Engineer: The target is the bacterial RNA-binding protein KhpA.

Target sequence: MPELVRTIVQALADQPDAVAVTELDRGRMKVIQLKVSSEDLGRVIGRDGRVANAIRALLDAAPGHDRWKLEIVD

Starting nanobody, numbered sequentially: EVQLVESGGGLVQPGGSLRLSCTASGMISSNYVMGWYRQAPGNQRELAATITSKDATYYADSVKGRFTISRDKNTVYLQMNSLKPEDTAVYYCHLLDFYGWDDVAEYWGQGTQVTVSS

Predicted complex (target, then binder):
């Protein structure tokens, strides 16, 4: 799942080289930490959070036992 | 408005192959994610395979090596090989169209049945 998030966000970003994705394991869930350039932050969050929420919905639909959480870090 | 038109489902024996296609009718942006979700009876709808407008792909572990997603313009294809009874589900085409600077639209197909049975 982290690679899917990175690939989607890199396709959206004006500065795709600044996109960083880190996976953290917190036992019952896995956290994807997403960092983008400050210029791309609004684009990745989207109007009323709709872009970020669309990505979260993809993560929620992933098969298997893992729960994924997206955290966008500033 | 975008509509998703699916085809290619059906009944096949274990070990067989099917090819699903989905065409987005209407205008979509240059940034999108298309793919296939599937839902077996009694289960939640789950992501099977997806492809971006830049040809990056994701596959669920249960289908890796057997399914191949590809695209040509506004059409996405799912080549399903070595089918197993566990692949029996309704397959839904899904589109996320990232338009404007900061927005996204979501579209779903009506679903096509894939049945793998001897």
């Amino acid at each position: 799942m982290p690679e899917l998030v990175r690939t989607i966000v890199q396709a959206l970003a004006d500065q795709p080289d600044a996109v960083a994705v880190t996976e953290l394991d917190r036992g019952r869930m896995k956290v994807i930490q997403l960092k983008v350039s400050s210029e791309d932050l609004g684009r990745v969050i989207g109007r009323d959070g709709r872009v970020a929420n669309a990505i979260r919905a993809l993560l929620d639909a992933a098969p298997g036992h893992d729960r994924w959480k997206l955290e966008i870090v500033d | 408005e975008v509509q998703l038109v699916e085809s290619g489902g059906g009944l096949v024996q274990p070990g067989g192959s099917l090819r699903l296609s989905c065409t987005a009718s209407g205008m979509i942006s240059s940034n999108y994610v298309m793919g296939w979700y599937r839902q077996a009876p009694g289960n939640q709808r789950e992501l099977a395979a997806t492809i971006t407008s830049k040809d990056a792909t994701y596959y669920a572990d249960s289908v890796k090596g057997r399914f191949t997603i590809s695209r040509d313009k506004n059409t996405v294809y799912l080549q399903m090989n070595s089918l197993k009874p566990e692949d029996t589900a309704v397959y839904y085409c899904h589109l996320l169209d990232f338009y404007g600077w900061d927005d996204v639209a979501e579209y779903w197909g009506q679903g096509t049945q894939v049945t793998v049975s001897s």

Analyst: All structures and binding outcomes here are computed by a model, not measured.

Engineer: The first round is Phe98→Ile in the binder's CDR3. The phenylalanine rests against the target's Ile8, Leu12 and Val51. What happens?

Analyst: Predicted affinity is much lower, and the model finds no reliable pose. Those helical residues form a hydrophobic patch, which a shorter, branched side chain probably fills less well than a flat ring.

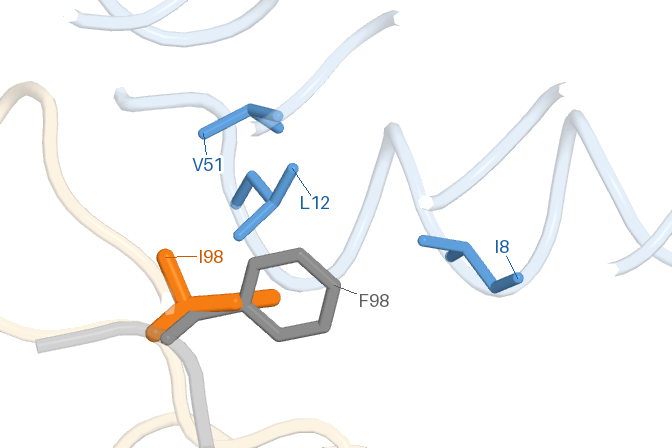
Phe98→Ile beside Ile8, Leu12 and Val51, with the old side chain gray, the new one orange and target residues blue. Dashes in these pictures mark polar contacts in a single prediction; the text follows the consensus of the predictions, so the two can differ.

Engineer: What about Val33→Glu in CDR1, where the valine contacts the target's Ile8?

Analyst: That gives far lower predicted affinity, with no trustworthy placement. Burying a carboxylate against a hydrocarbon surface is likely costly.

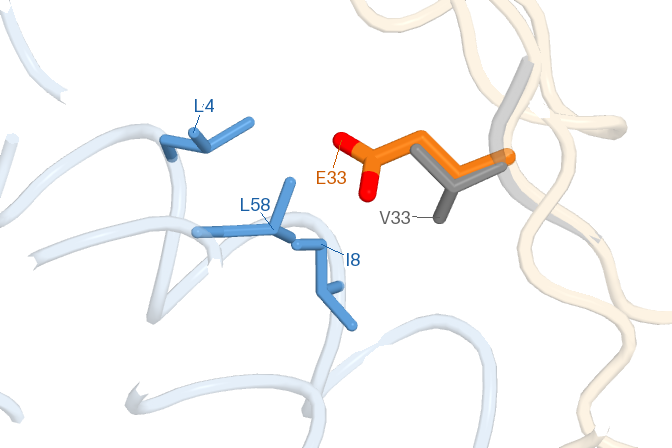
Val33→Glu, overlaid on the earlier pose, with target Leu4, Ile8 and Leu58.

Engineer: Next is Thr52→Ser + Ala56→Ser + Phe98→Ile. In CDR2, Thr52 grazes the target's Thr7 and Ile8, and Ala56 meets Thr7. Phe98 covers the hydrophobic patch.

Analyst: Predicted affinity is again much lower, and the pose is uncertain. Ile98 does this alone, so we learn little about the serines.

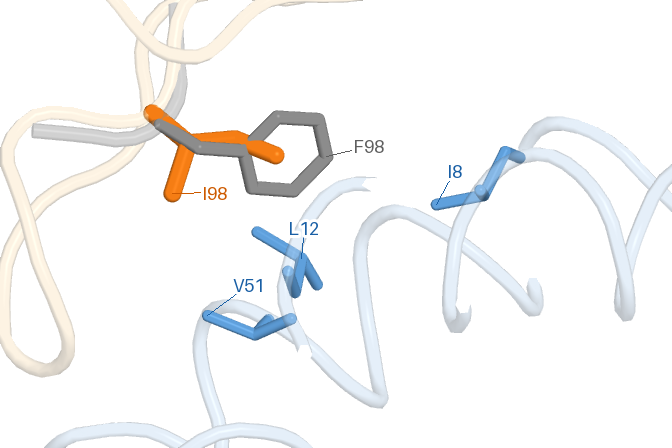
Phe98→Ile with target Ile8, Leu12 and Val51.

Engineer: And Asp103→Val? This CDR3 aspartate forms salt bridges with the target's Arg47 and Arg50.

Analyst: The predicted affinity ends up far lower. Val103 holds no lasting contact, binder Asp102 loses its backbone hydrogen bond to Arg47, and framework Tyr37 leaves target Leu58. The charge pairing probably helps anchor the whole loop.

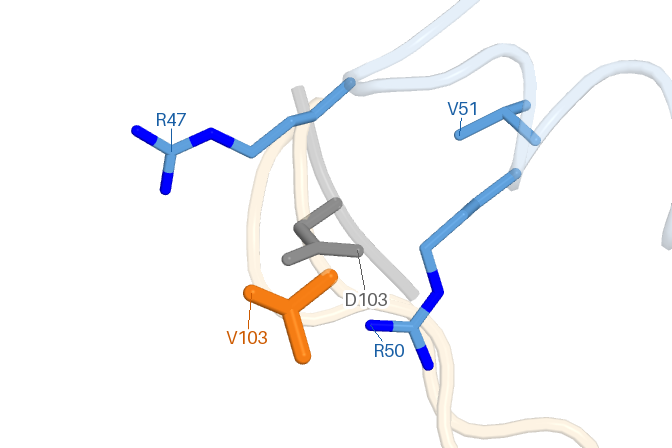
Asp103→Val with target Arg47, Arg50 and Val51.

Engineer: Consider Leu96→Gln + Asp102→Glu + Asp103→His, all in CDR3. Leu96 touches the target's Ala54 and Leu58. Asp102 lies along Gly46 and Arg47 with that backbone bond, and Asp103 pairs with the arginines.

Analyst: Much lower predicted affinity, without a dependable pose. Glutamine brings polarity to a nonpolar spot and histidine gives up the negative charge, but their effects can't be separated.

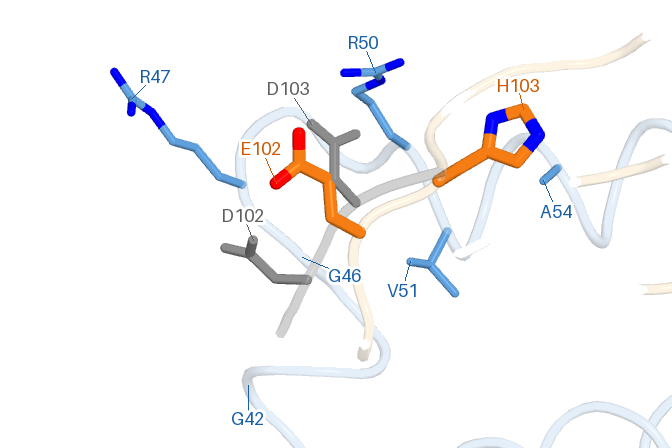
Asp102→Glu + Asp103→His with target Gly42, Gly46, Arg47, Arg50, Val51 and Ala54.

Engineer: How about Lys54→Tyr + Asp102→Thr + Asp103→Tyr? Lys54 in CDR2 contacts the target's Ala11, while the aspartates sit by Arg47.

Analyst: Predicted affinity is far lower, and no convincing complex emerges. Removing both acids from a positively charged site is a plausible cause, leaving Tyr54's effect unknown.

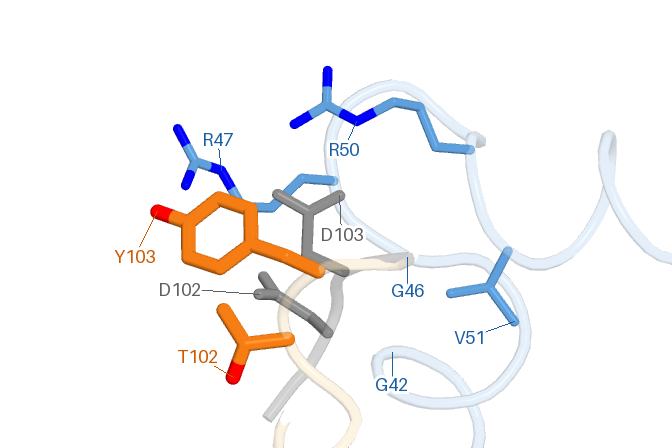
Asp102→Thr + Asp103→Tyr, overlaid on the earlier pose, with target Gly42, Gly46, Arg47, Arg50 and Val51.

Engineer: Then comes Phe98→Met + Trp101→Gln + Asp102→Gln. Phe98 sits on its patch, CDR3's Trp101 against the target's Gly42 and Arg43, and Asp102 along Gly46 and Arg47.

Analyst: This too has much lower predicted affinity. Met98 keeps Ile8 and Leu12 but misses Val51, and Gln101 keeps only Arg43. Gln102 retains the old contacts, including the backbone bond, and adds Gly42. Losing the aromatic rings may be the cost, though a charge goes too.

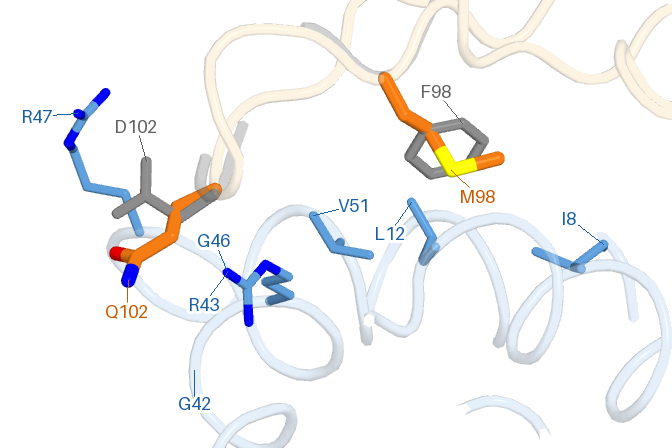
Asp102→Gln + Phe98→Met with target Ile8, Leu12, Gly42, Arg43, Gly46, Arg47 and Val51.

Engineer: What does Asn31→Val do? This CDR1 asparagine only brushes the target's Ala11 and Leu12.

Analyst: Predicted affinity is higher, and this becomes the working design. Val31 settles against both residues, probably because a nonpolar side chain suits them better than an amide. In the framework, Leu47 takes over Tyr37's contact with target Leu58.

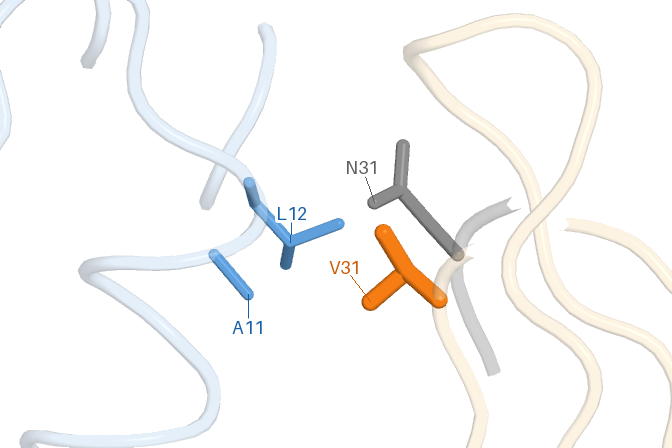
Asn31→Val with target Ala11 and Leu12.

Engineer: On that design, take Tyr58→Ser + Phe98→Ile + Asp102→Glu. CDR2's Tyr58 touches the target's Met1, Phe98 holds its patch, and Asp102 now also forms a salt bridge with Arg47.

Analyst: Predicted affinity comes out far lower. Ser58 just skims Leu4, Ile98 keeps only Leu12, and Glu102 grazes Arg47 and Arg50 without the bridge or backbone bond. Binder Leu47 and Thr50 also lose target Leu58 and Leu4, respectively. Several parts of the interface seem to loosen together.

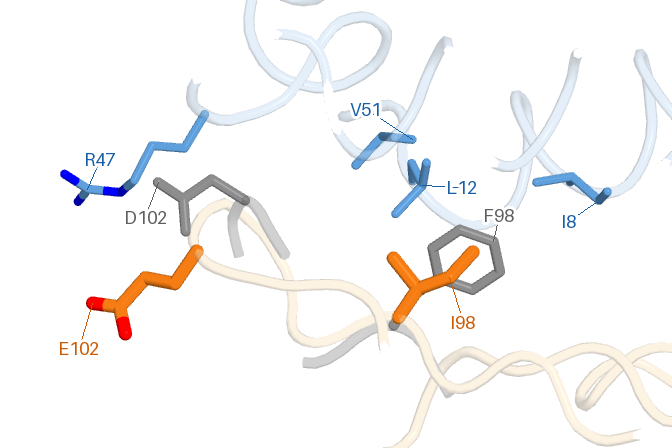
Asp102→Glu + Phe98→Ile, with the old binder overlaid on the new pose, beside target Ile8, Leu12, Arg47 and Val51.

Engineer: What about Val33→Thr + Tyr58→Arg + Asp103→Pro? The old residues meet the target's Ile8, Met1, and Arg47 and Arg50, respectively.

Analyst: The result is much lower predicted affinity and an unresolved pose. Proline removes the charge and restricts the backbone, while the other changes add polarity at nonpolar contacts. Any could contribute.

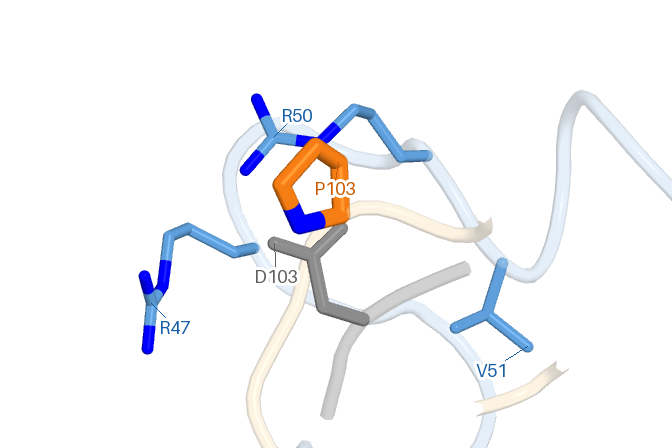
Asp103→Pro, overlaid on the earlier pose, with target Arg47, Arg50 and Val51.

Engineer: Next, Leu96→Ser + Asp102→Tyr + Asp103→Leu. Leu96 currently touches the target's Ala54, and both aspartates form salt bridges with Arg47, Asp103 also with Arg50.

Analyst: Predicted affinity is far lower, with no credible placement. Neither replacement near the arginines can form a salt bridge, and serine offers little hydrophobic surface, so the losses may compound.

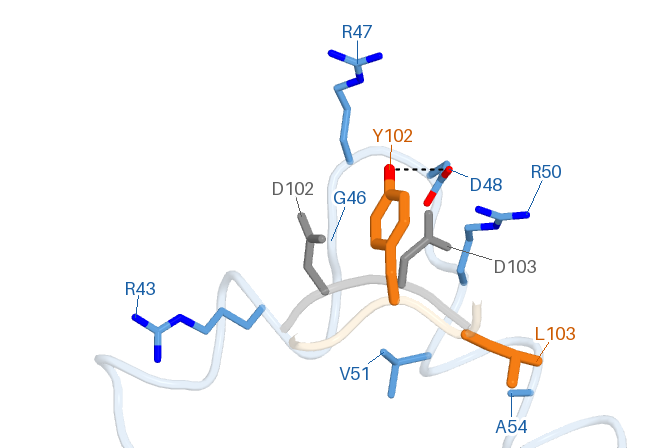
Asp102→Tyr + Asp103→Leu with target Arg43, Gly46, Arg47, Asp48, Arg50, Val51 and Ala54.

Engineer: And Thr50→Leu + Leu96→Val + Asp103→Ala? CDR2's Thr50 contacts the target's Leu4, Leu96 meets Ala54, and Asp103 bridges the arginines.

Analyst: Predicted affinity is lower, and the binder shifts. Leu50 touches Leu4 and Ile8, Val96 moves to Leu58, and Ala103 has no stable partner. Binder Leu47 trades Leu58 for Leu4, Thr52 gains Ala11 and Tyr58 gains Glu3, but Val31 and Val33 lose Ala11 and Ile8. The new contacts apparently don't repay the lost ones.

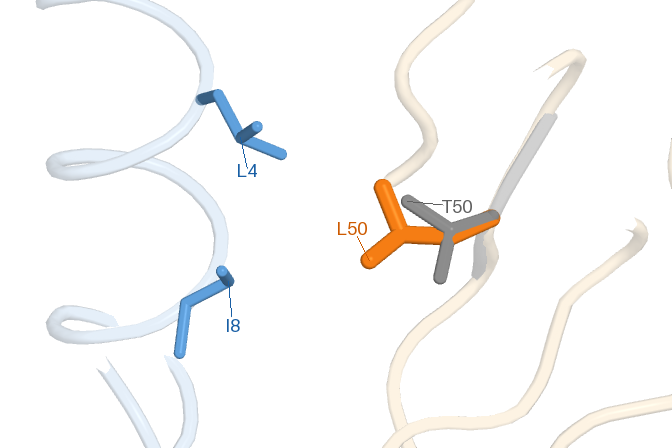
Thr50→Leu, with the old binder overlaid on the new pose, beside target Leu4 and Ile8.

Engineer: How about Lys54→His + Ala56→Tyr + Leu96→Phe? These positions touch the target's Ala11, Thr7 and Ala54, respectively.

Analyst: Here predicted affinity is higher, so all three join Val31 in the working design. Tyr56 spans Glu3, Leu4 and Thr7, and Phe96 reaches Ala54 and Leu58. His54 only brushes Ala11, and binder Leu47 lets go of Leu58. The rings plausibly cover more helical surface, though no single change can be credited.

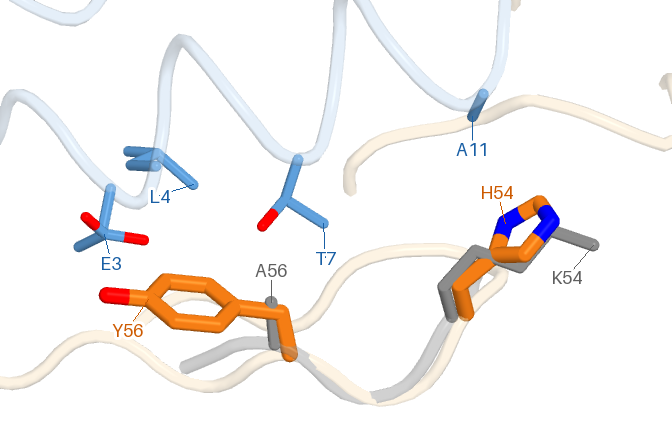
Ala56→Tyr + Lys54→His with target Glu3, Leu4, Thr7 and Ala11.

Engineer: From there, consider Tyr58→Gly + Phe98→Leu + Asp102→Tyr. Tyr58 meets the target's Met1, Phe98 the hydrophobic patch, and Asp102 holds Arg47 by backbone bond and salt bridge.

Analyst: Predicted affinity is much lower, and the model can't settle on a pose. Leucine may share isoleucine's shortcomings at 98, but losing the Tyr58 ring or the Asp102 charge could also matter.

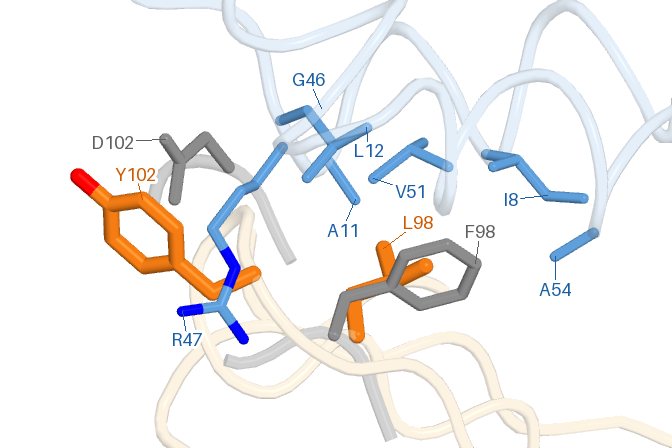
Phe98→Leu + Asp102→Tyr with target Ile8, Ala11, Leu12, Gly46, Arg47, Val51 and Ala54.

Engineer: What about Val31→Asp + Tyr56→Ala + Phe96→Leu? Val31 lies against the target's Ala11 and Leu12, Tyr56 against Glu3, Leu4 and Thr7, and Phe96 against Ala54 and Leu58.

Analyst: That leaves predicted affinity far lower. Asp31 hardly reaches its neighbours and Ala56 keeps only Thr7, while Leu96 retains both partners. A charge beside nonpolar residues and reduced coverage at 56 are the likely costs.

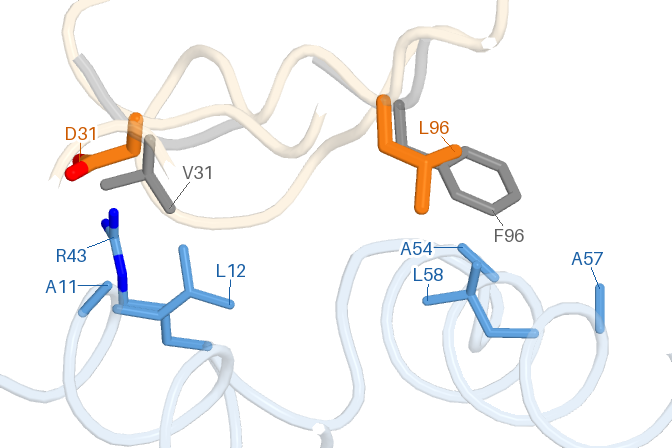
Phe96→Leu + Val31→Asp with target Ala11, Leu12, Arg43, Ala54, Ala57 and Leu58.

Engineer: And Tyr56→Asn + Asp102→Glu + Asp103→Glu? Tyr56 covers the target's Glu3, Leu4 and Thr7, Asp102 holds Arg47, and Asp103 now pairs only with Arg50.

Analyst: Predicted affinity is lower. Asn56 hydrogen-bonds to Thr7 but loses Glu3 and Leu4. Glu102 lies along Gly42, Gly46 and Arg47, keeping the backbone bond but not the salt bridge, while Glu103 bridges both arginines. Keeping the charges apparently isn't enough, perhaps because the ring at 56 is gone.

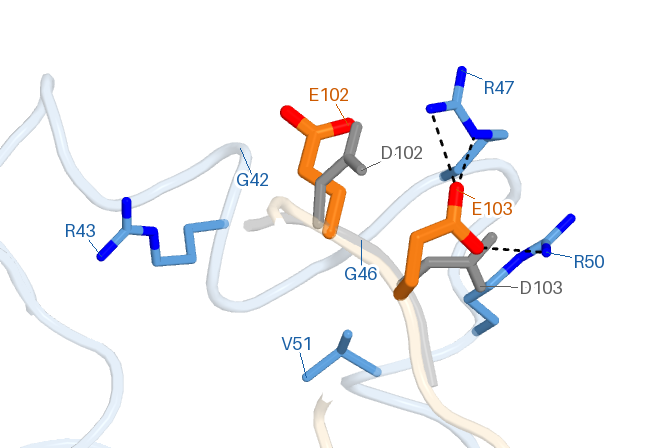
Asp102→Glu + Asp103→Glu with target Gly42, Arg43, Gly46, Arg47, Arg50 and Val51.

Engineer: Which design is best overall?

Analyst: The one carrying Asn31→Val + Lys54→His + Ala56→Tyr + Leu96→Phe. Its predicted affinity is higher than the starting design's, and its interface is confidently modelled.

Final sequence: EVQLVESGGGLVQPGGSLRLSCTASGMISSVYVMGWYRQAPGNQRELAATITSHDYTYYADSVKGRFTISRDKNTVYLQMNSLKPEDTAVYYCHLFDFYGWDDVAEYWGQGTQVTVSS

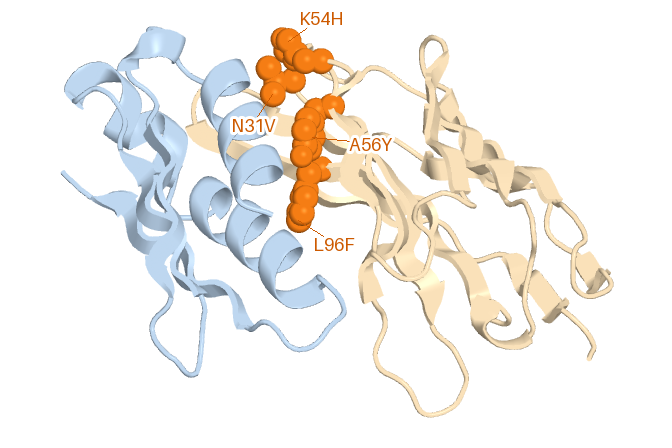
The final complex, with the target pale blue, the binder pale orange and side chains that differ from the start as orange spheres.

Engineer: So what does this target want from a binder?

Analyst: The predictions favor hydrophobic coverage of its helices, with acids facing its arginines. Binder Phe98 covers Ile8, Leu12 and Val51, flanked by small nonpolar Val31 and Val33. Tyr56 along Glu3, Leu4 and Thr7 and Phe96 over Ala54 and Leu58 are favored as part of a set. Asp102 pairs with target Arg47 and Asp103 with Arg50, with Trp101 against Arg43 nearby. Binder Val104 against Arg50, Val51 and Ala54, and the framework contacts with Ala61 and Pro63, complete the interface but go untested.

The predictions argue most directly against swapping Phe98 for isoleucine, putting an acid at 33, or replacing Asp103 with valine. From combined changes, they also caution against other nonaromatic residues at 98, a charge at 31, polar residues at 96, shrinking Tyr56 or Tyr58, and replacing either aspartate.